# Side-chain swaps in a nanobody against a Triticeae RING-type protein

## Sequences and site

The target is a RING-type domain-containing protein from Triticeae, or possibly one domain of it: MEPPRTSLKSGSCDDLKNGRRKMMEEYEAGLAGLLELQALEREMRELVPAATSAIALLATPRVGDTRETYCHVCHDDFEEGDKLRAMPCAHSFHQRCIFRALSVNRLCPVCSYELPGDYLEMP

The starting binder is a nanobody (VHH) of 116 residues: EVQLVESGGGLVQAGGSLGLSCSASGLISRSLGTGWYRQAPGKQREFVARIKSDGSTKYADTVKGRFTISRDNAKNTVYLQMNSLKPEDTAVYYCSSTDYDYVTYWGQGTLVTVSS

Predicted complex (target, then binder):
Amino acid sequence: MEPPRTSLKSGSCDDLKNGRRKMMEEYEAGLAGLLELQALEREMRELVPAATSAIALLATPRVGDTRETYCHVCHDDFEEGDKLRAMPCAHSFHQRCIFRALSVNRLCPVCSYELPGDYLEMP
Amino acid sequence: EVQLVESGGGLVQAGGSLGLSCSASGLISRSLGTGWYRQAPGKQREFVARIKSDGSTKYADTVKGRFTISRDNAKNTVYLQMNSLKPEDTAVYYCSSTDYDYVTYWGQGTLVTVSS
């Protein structure tokens, strides 16, 4: 049986936890449980691109309206005039950075929130 | 394929110090940046510190002045020196690195426990 996906563990993506949330919260509550989930997630991950339709629908916040002040993909600060995109988990990034990241891996680079996949472009 | 391995976690008394390492296994010669994140039970994973390819650093407000991130490119290793540790620093610490193909890798995590 496949272990819970990172989307179940993504704290910033708490709206996306389904069916097993209460039980998984009990397993994730302990420090040892966090390590076990991380190990399983790393071992079982495959890089699956996000569906292009899902990428196109990402929100477009303005600089200054985001929780972040920099992009966790490229690690550069947001500057006035930058085009940004927000994942449904509310993490924001430079548009160019998150578009490229999602073309390889459908998971939020910060919390592993999962977008619909595009298995036709698997790496 | 890049593999990240954290080490250096352990149990330490409040006020003490601990150094963490994040070593790349495989071929990691360049990255856009490498960072440390942490997660306590019942909480979201949070940013701690990062170092960019040009050596510039950024820290979460909760760790500024106490934690120092540094890098040794020859060893493909990023370090997090943690001083003046507090019980609220107790967490699993993860390192993360983004390559030039915009793929983000995570380590397995290393446990830091700070006792009162």
């Amino acid at each position: 049986m496949e272990p819970p996906r990172t989307s179940l563990k993504s704290g910033s993506c708490d709206d996306l936890k389904n069916g097993r949330r209460k039980m998984m919260e009990e397993y994730e509550a302990g420090l040892a449980g966090l390590l076990e989930l991380q190990a399983l997630e790393r071992e079982m991950r495959e890089l699956v691109p996000a569906a292009t339709s899902a990428i196109a629908l990402l929100a477009t916040p303005r600089v200054g309206d985001t929780r972040e002040t920099y992009c966790h993909v490229c690690h550069d600060d947001f500057e006035e005039g930058d085009k940004l995109r927000a994942m449904p988990c509310a993490h924001s990034f430079h548009q160019r950075c998150i578009f490229r990241a999602l073309s390889v891996n459908r998971l939020c680079p910060v919390c592993s929130y999962e977008l619909p996949g595009d298995y036709l472009e698997m790496p | 394929e890049v593999q990240l391995v954290e080490s250096g976690g352990g149990l330490v008394q409040a006020g003490g110090s601990l150094g963490l390492s994040c070593s790349a296994s495989g071929l990691i010669s360049r990255s856009l940046g490498t960072g440390w994140y942490r997660q306590a039970p019942g909480k979201q994973r949070e940013f701690v510190a990062r170092i960019k390819s040009d050596g510039s650093t950024k820290y979460a407000d909760t760790v500024k002045g106490r934690f120092t991130i540094s890098r040794d490119n020859a060893k493909n290793t990023v370090y997090l020196q943690m001083n003046s540790l507090k019980p609220e620093d107790t967490a699993v610490y993860y390192c993360s690195s983004t390559d030039y193909d915009y793929v983000t890798y995570w380590g397995q995590g290393t446990l830091v426990t700070v006792s009162s």

Numbering runs sequentially along each chain and follows no antibody scheme. All structures and outcomes here are computed predictions, not laboratory measurements.

The nanobody's framework lies along a target helix bearing L31, L34, L35, Q38 and R42. Its CDRs, together with framework residues Y37 and F47, meet the target loop from Y70 to D77, which ends in two acidic residues. CDR3 also reaches the target helix bearing C97, R100 and V104. Each design is made from, and compared with, the best so far, called the reference.

## I28→L and T98→I

Binder I28, in CDR1, has no stable contact, while T98, in CDR3, rests against target V73 and hydrogen-bonds to its backbone. The design is a far poorer predicted binder and cannot be placed reliably on the target. Isoleucine may fit badly beside V73, but neither swap is isolated.

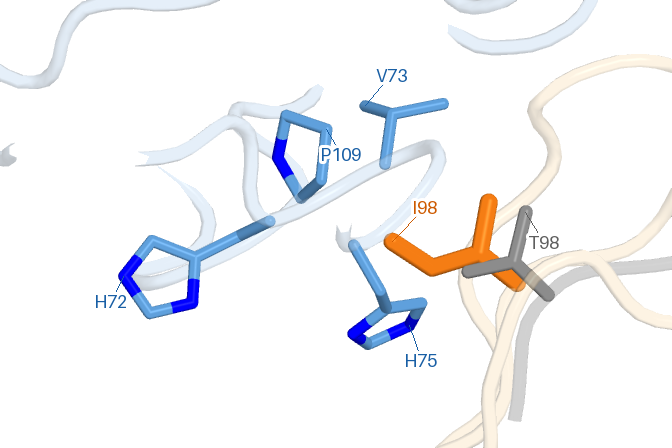
T98→I near target H72, V73, H75 and P109, with the old side chain gray, the new one orange and the target blue. In every panel, a dashed line is a polar contact in that particular model; the text goes by what most predictions agree on, which may be fewer bonds.

## K58→M and V103→Y

In CDR2, K58 lies against target Y70 and forms a salt bridge with D77; in CDR3, V103 touches target V104. Swapping both gives a much poorer predicted binder with no dependable pose. A charge disappears and a bulky ring arrives, and this design cannot separate their effects.

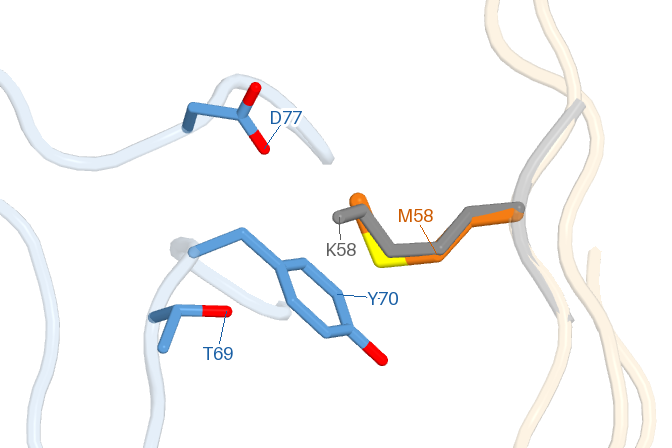
K58→M beside target T69, Y70 and D77.

## I28→L and S31→A

Neither of these CDR1 residues touches the target consistently. The result is a far poorer predicted binder, whose position is uncertain. The contacts do not explain this, although a change in the shape of CDR1 is possible.

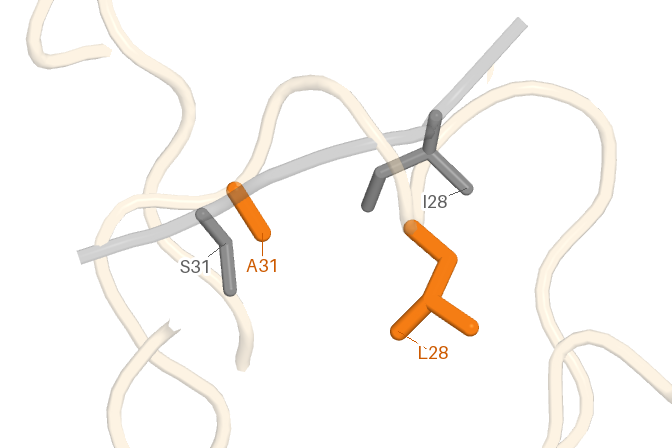
I28→L and S31→A, with no target residue near enough to draw.

## L32→Q

The CDR1 leucine sits against target C74. With glutamine, the nanobody is a poorer predicted binder. Q32 finds no lasting partner, and the pose shifts, costing framework contacts with target G30, L34 and R42. A flexible polar amide probably suits the surface at C74 less well than leucine.

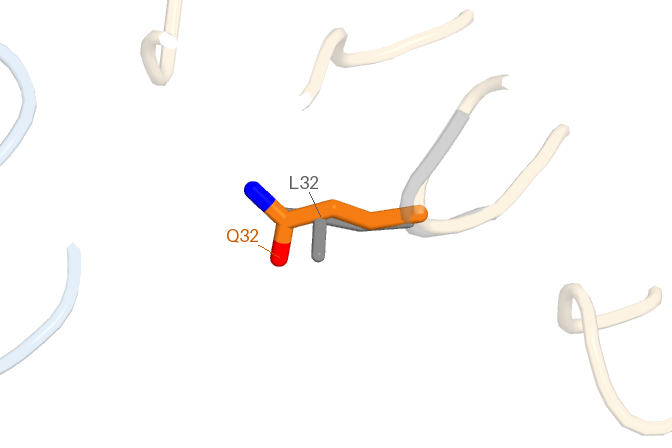
L32→Q, with no target residue within drawing range.

## L32→H

Histidine now replaces the same leucine beside target C74. Predicted binding is about the same, and the reference stays. H32 keeps the C74 contact, while binder T98 loses its hydrogen bond to the backbone of target V73. A flat ring, even a polar one, may cover this patch much as leucine does.

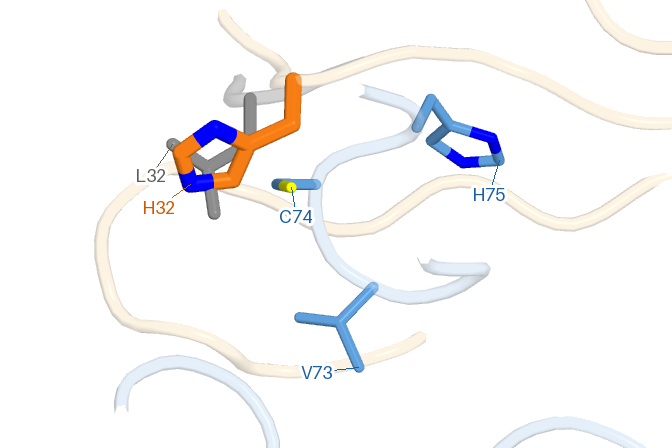
L32→H beside target V73, C74 and H75.

## Y102→R

Y102, in CDR3, spans target V73, C97 and R100. Arginine here makes a much poorer predicted binder, and no reliable complex emerges. The likely cause is the loss of aromatic packing, perhaps compounded by a positive charge next to target R100.

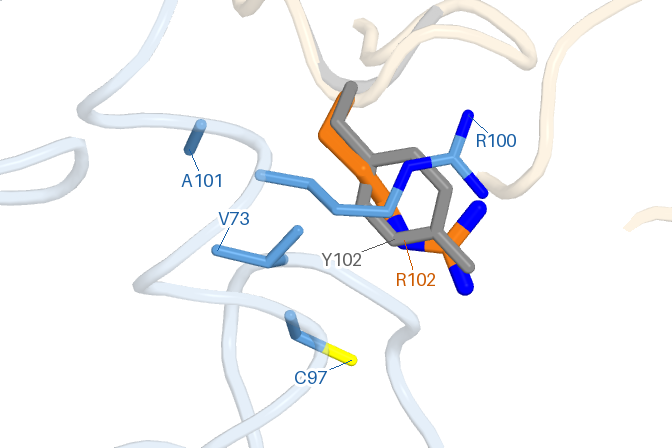
Y102→R among target V73, C97, R100 and A101.

## L32→D and Y102→F

Binder L32 touches target C74, and Y102 touches target V73, C97 and R100. This pair of swaps yields a far poorer predicted binder with an unresolved pose. Burying a carboxylate against C74 could be costly, but the missing tyrosine hydroxyl may also matter.

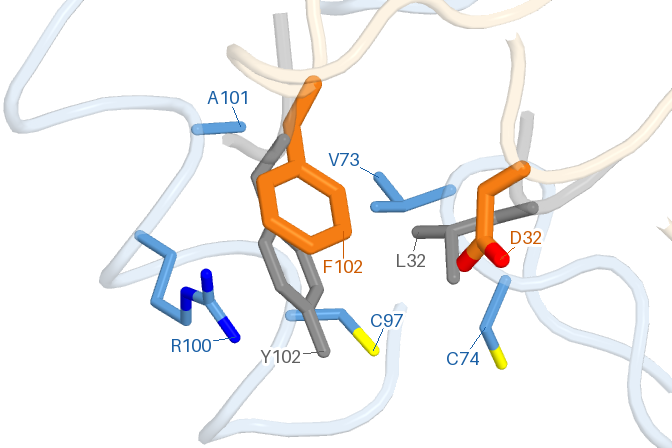
L32→D and Y102→F with target V73, C74, C97, R100 and A101.

## K58→W and V103→W

Tryptophan replaces both K58, which meets target Y70 and D77, and V103, which meets target V104. The design is a much poorer predicted binder and lacks a credible placement. Both designs that put an aromatic residue at 103 fare badly, suggesting crowding, although each also alters position 58.

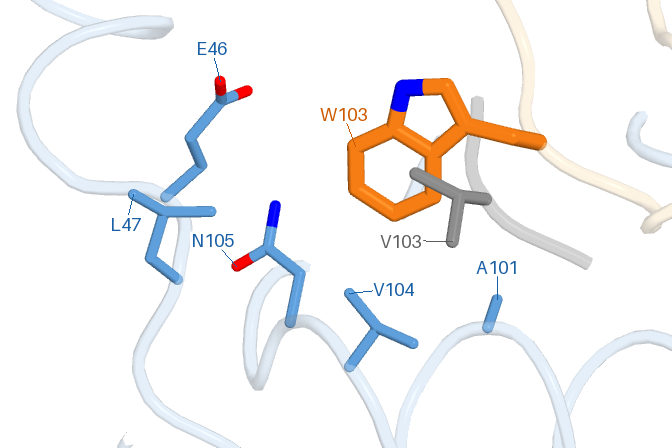
V103→W near target E46, L47, A101, V104 and N105.

## L32→V and R50→N

L32 contacts target C74, while R50, in CDR2, lies along target H75 and hydrogen-bonds to its backbone. The design is neither a better nor a poorer predicted binder, so the starting sequence remains the reference.

V32 has no regular contact, and N50 touches H75 without the hydrogen bond. In a shifted pose, binder Y37, F47 and K58 all gain contacts with H75, while framework contacts with target G30, L34 and R42 are lost. These gains and losses may roughly cancel.

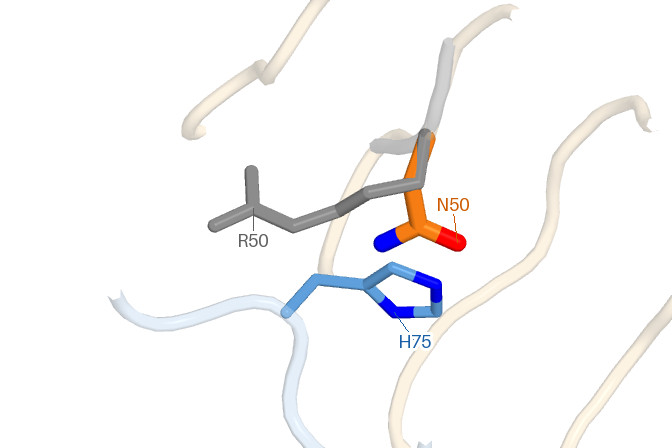
R50→N beside target H75.

## K52→N

K52, in CDR2, leans on target H75 and forms a salt bridge with D76. This single swap produces a far poorer predicted binder, with no trustworthy pose. Asparagine is short and neutral, so the position probably needs the lysine's reach, its charge or both.

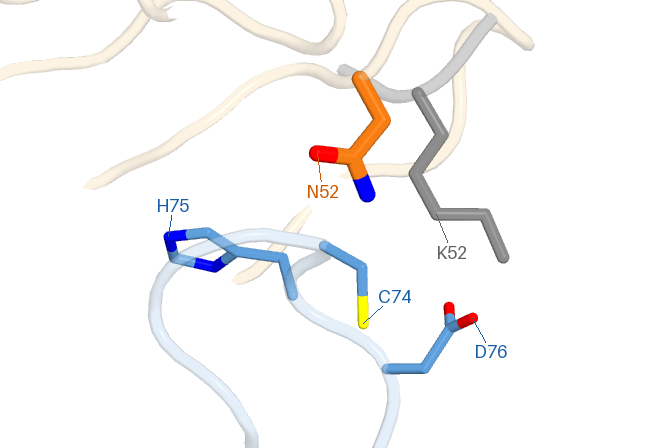
K52→N beside target C74, H75 and D76.

## L32→F and S53→N

L32 adjoins target C74, whereas S53, in CDR2, has no consistent partner. The design is a better predicted binder and becomes the reference, carrying both swaps forward.

F32 keeps the C74 contact, N53 remains unengaged, and binder T98 loses its hydrogen bond to target V73. A broad nonpolar ring plausibly covers the patch more fully than leucine, but the gain cannot be assigned to either swap alone.

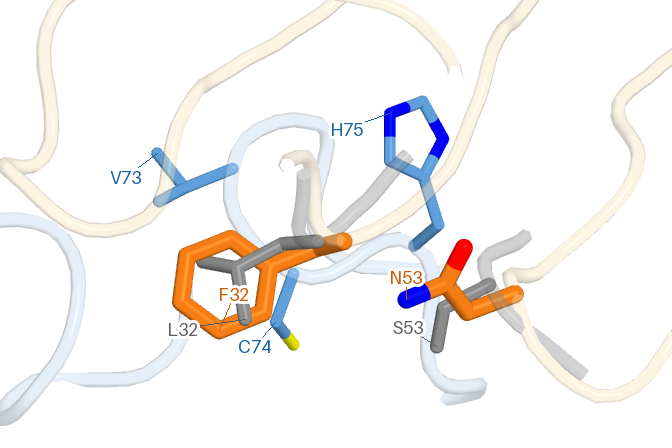
L32→F and S53→N with target V73, C74 and H75.

## K58→G

In the new reference, K58 hydrogen-bonds to target T69, touches Y70 and pairs with D77. Removing its side chain gives a better predicted binder, which takes over as the reference.

G58 makes no persistent contact, so the contacts do not account for the gain. Glycine may relieve crowding or free the backbone. Lysine is evidently dispensable in this background, which casts more suspicion on position 103 in the earlier paired swaps, though methionine or tryptophan at 58 could also be unfavorable.

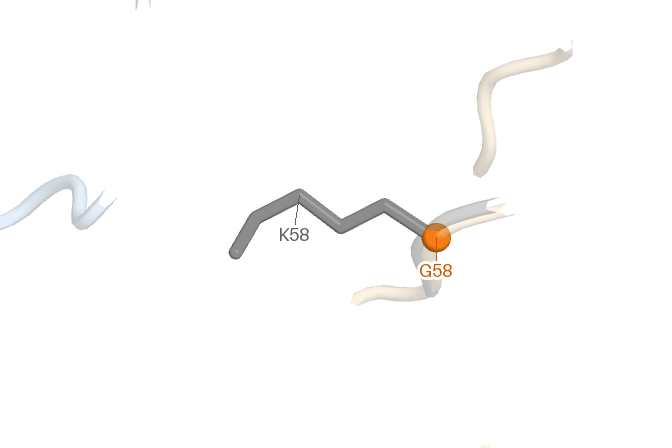
K58→G, with no target residue close enough to show.

## K52→R

Arginine replaces the lysine that engages target H75 and D76. The two designs are comparable predicted binders, and the reference keeps K52.

R52 retains both contacts, adding a hydrogen bond to the H75 backbone and a salt bridge with target D77. Elsewhere, binder P41 reaches target Y27 and L34, and binder Q44 reaches target H91. These additions bring no clear benefit, suggesting that either long, positive side chain meets the need.

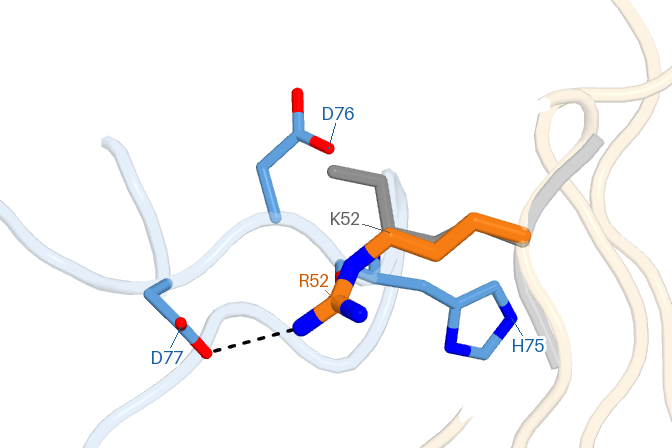
K52→R beside target H75, D76 and D77.

## Y102→M

In the reference, Y102 covers target V73, C97, R100 and A101. The methionine design is a poorer predicted binder. M102 still touches V73, R100 and A101 but loses C97. A flexible hydrophobic chain seems to replace the ring only in part.

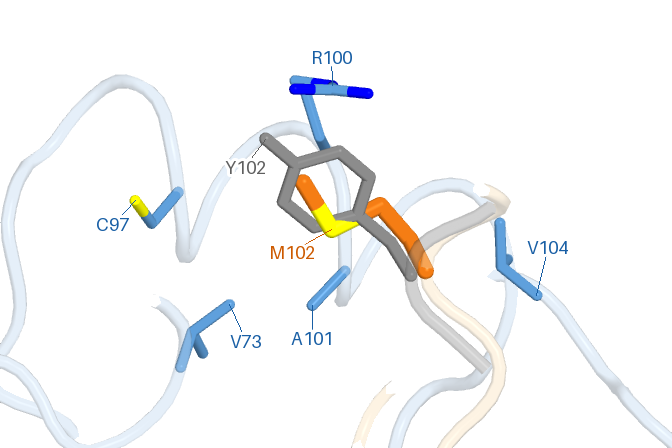
Y102→M among target V73, C97, R100, A101 and V104.

## K52→V

Valine takes the place of K52, the partner of target H75 and D76. A much poorer predicted binder results, without a well-defined pose. Valine and asparagine differ in polarity, but both are short and uncharged. Since arginine is tolerated, a positive charge that reaches D76 is the likely requirement.

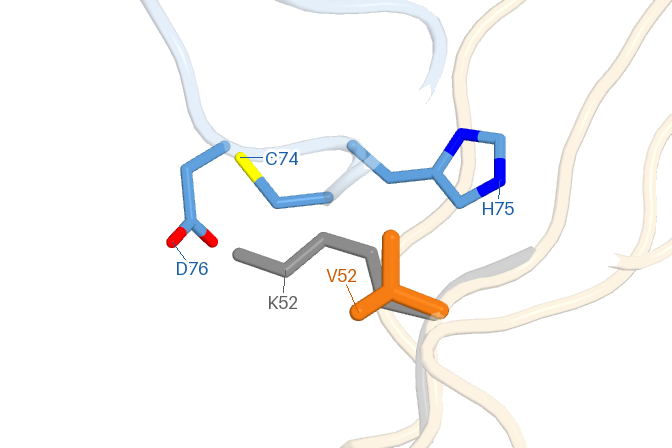
K52→V beside target C74, H75 and D76.

## R50→H and Y102→N

R50 engages target H75 and, in this reference, forms a salt bridge with D77; Y102 lies across target V73, C97, R100 and A101. Together the swaps make a far poorer predicted binder that cannot be positioned with confidence. Losing the tyrosine ring could be enough, given the other swaps at 102, but the shorter, mostly neutral H50 may contribute.

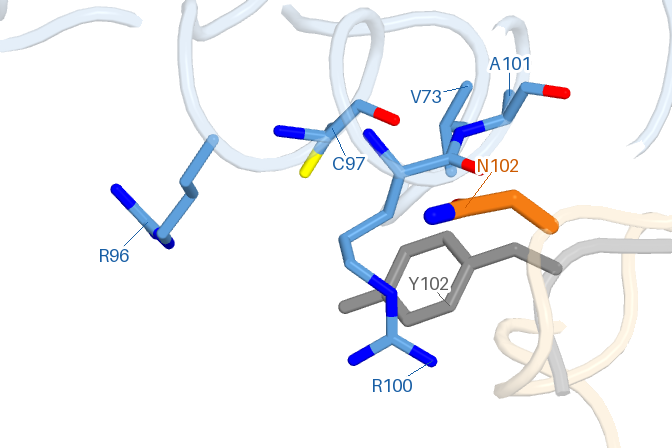
Y102→N near target V73, R96, C97, R100 and A101.

## The resulting design

The best design carries L32→F, S53→N and K58→G. It is a far better predicted binder than the start, and its modelled interface is moderately confident.

Its sequence is: EVQLVESGGGLVQAGGSLGLSCSASGLISRSFGTGWYRQAPGKQREFVARIKNDGSTGYADTVKGRFTISRDNAKNTVYLQMNSLKPEDTAVYYCSSTDYDYVTYWGQGTLVTVSS

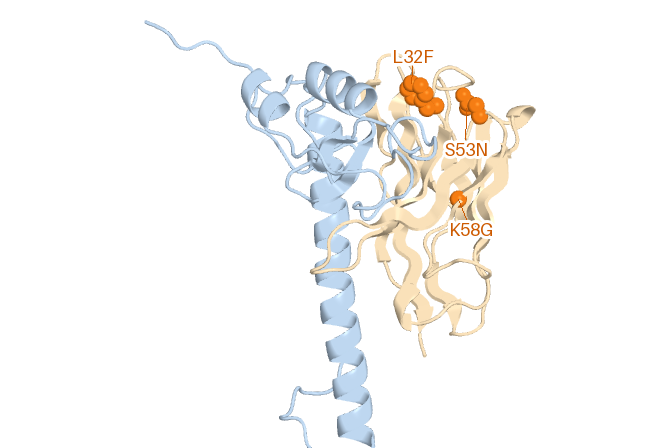
The final complex, with the target pale blue, the binder pale orange and side chains that differ from the start as orange spheres.

## What the target wants from a binder

The predictions favor a long, positive side chain at binder position 52, facing target H75 and D76, and tyrosine at 102, spanning target V73 and the helix around R100. Single swaps support both preferences. At 32, phenylalanine over target V73 and C74 does best, although it is seen only with N53; leucine and histidine are serviceable. In that background, glycine is preferred to lysine at 58, despite making fewer contacts.

The final model also holds binder R50 against target H75 and D77, though asparagine is tolerated there alongside V32. Framework residues carry much of the remaining interface: Y37 and F47 meet target H72, while P41, R45, V92, Y94, Q108 and L111 line the target helix from G30 to R42. No swap tests them.

The predictions disfavor short neutral residues at 52, arginine or methionine at 102, and glutamine at 32. Paired swaps give less certain warnings against aspartate at 32, isoleucine at 98, large aromatics at 103, and even mild changes at 28 and 31, where the binder has no stable contact with the target.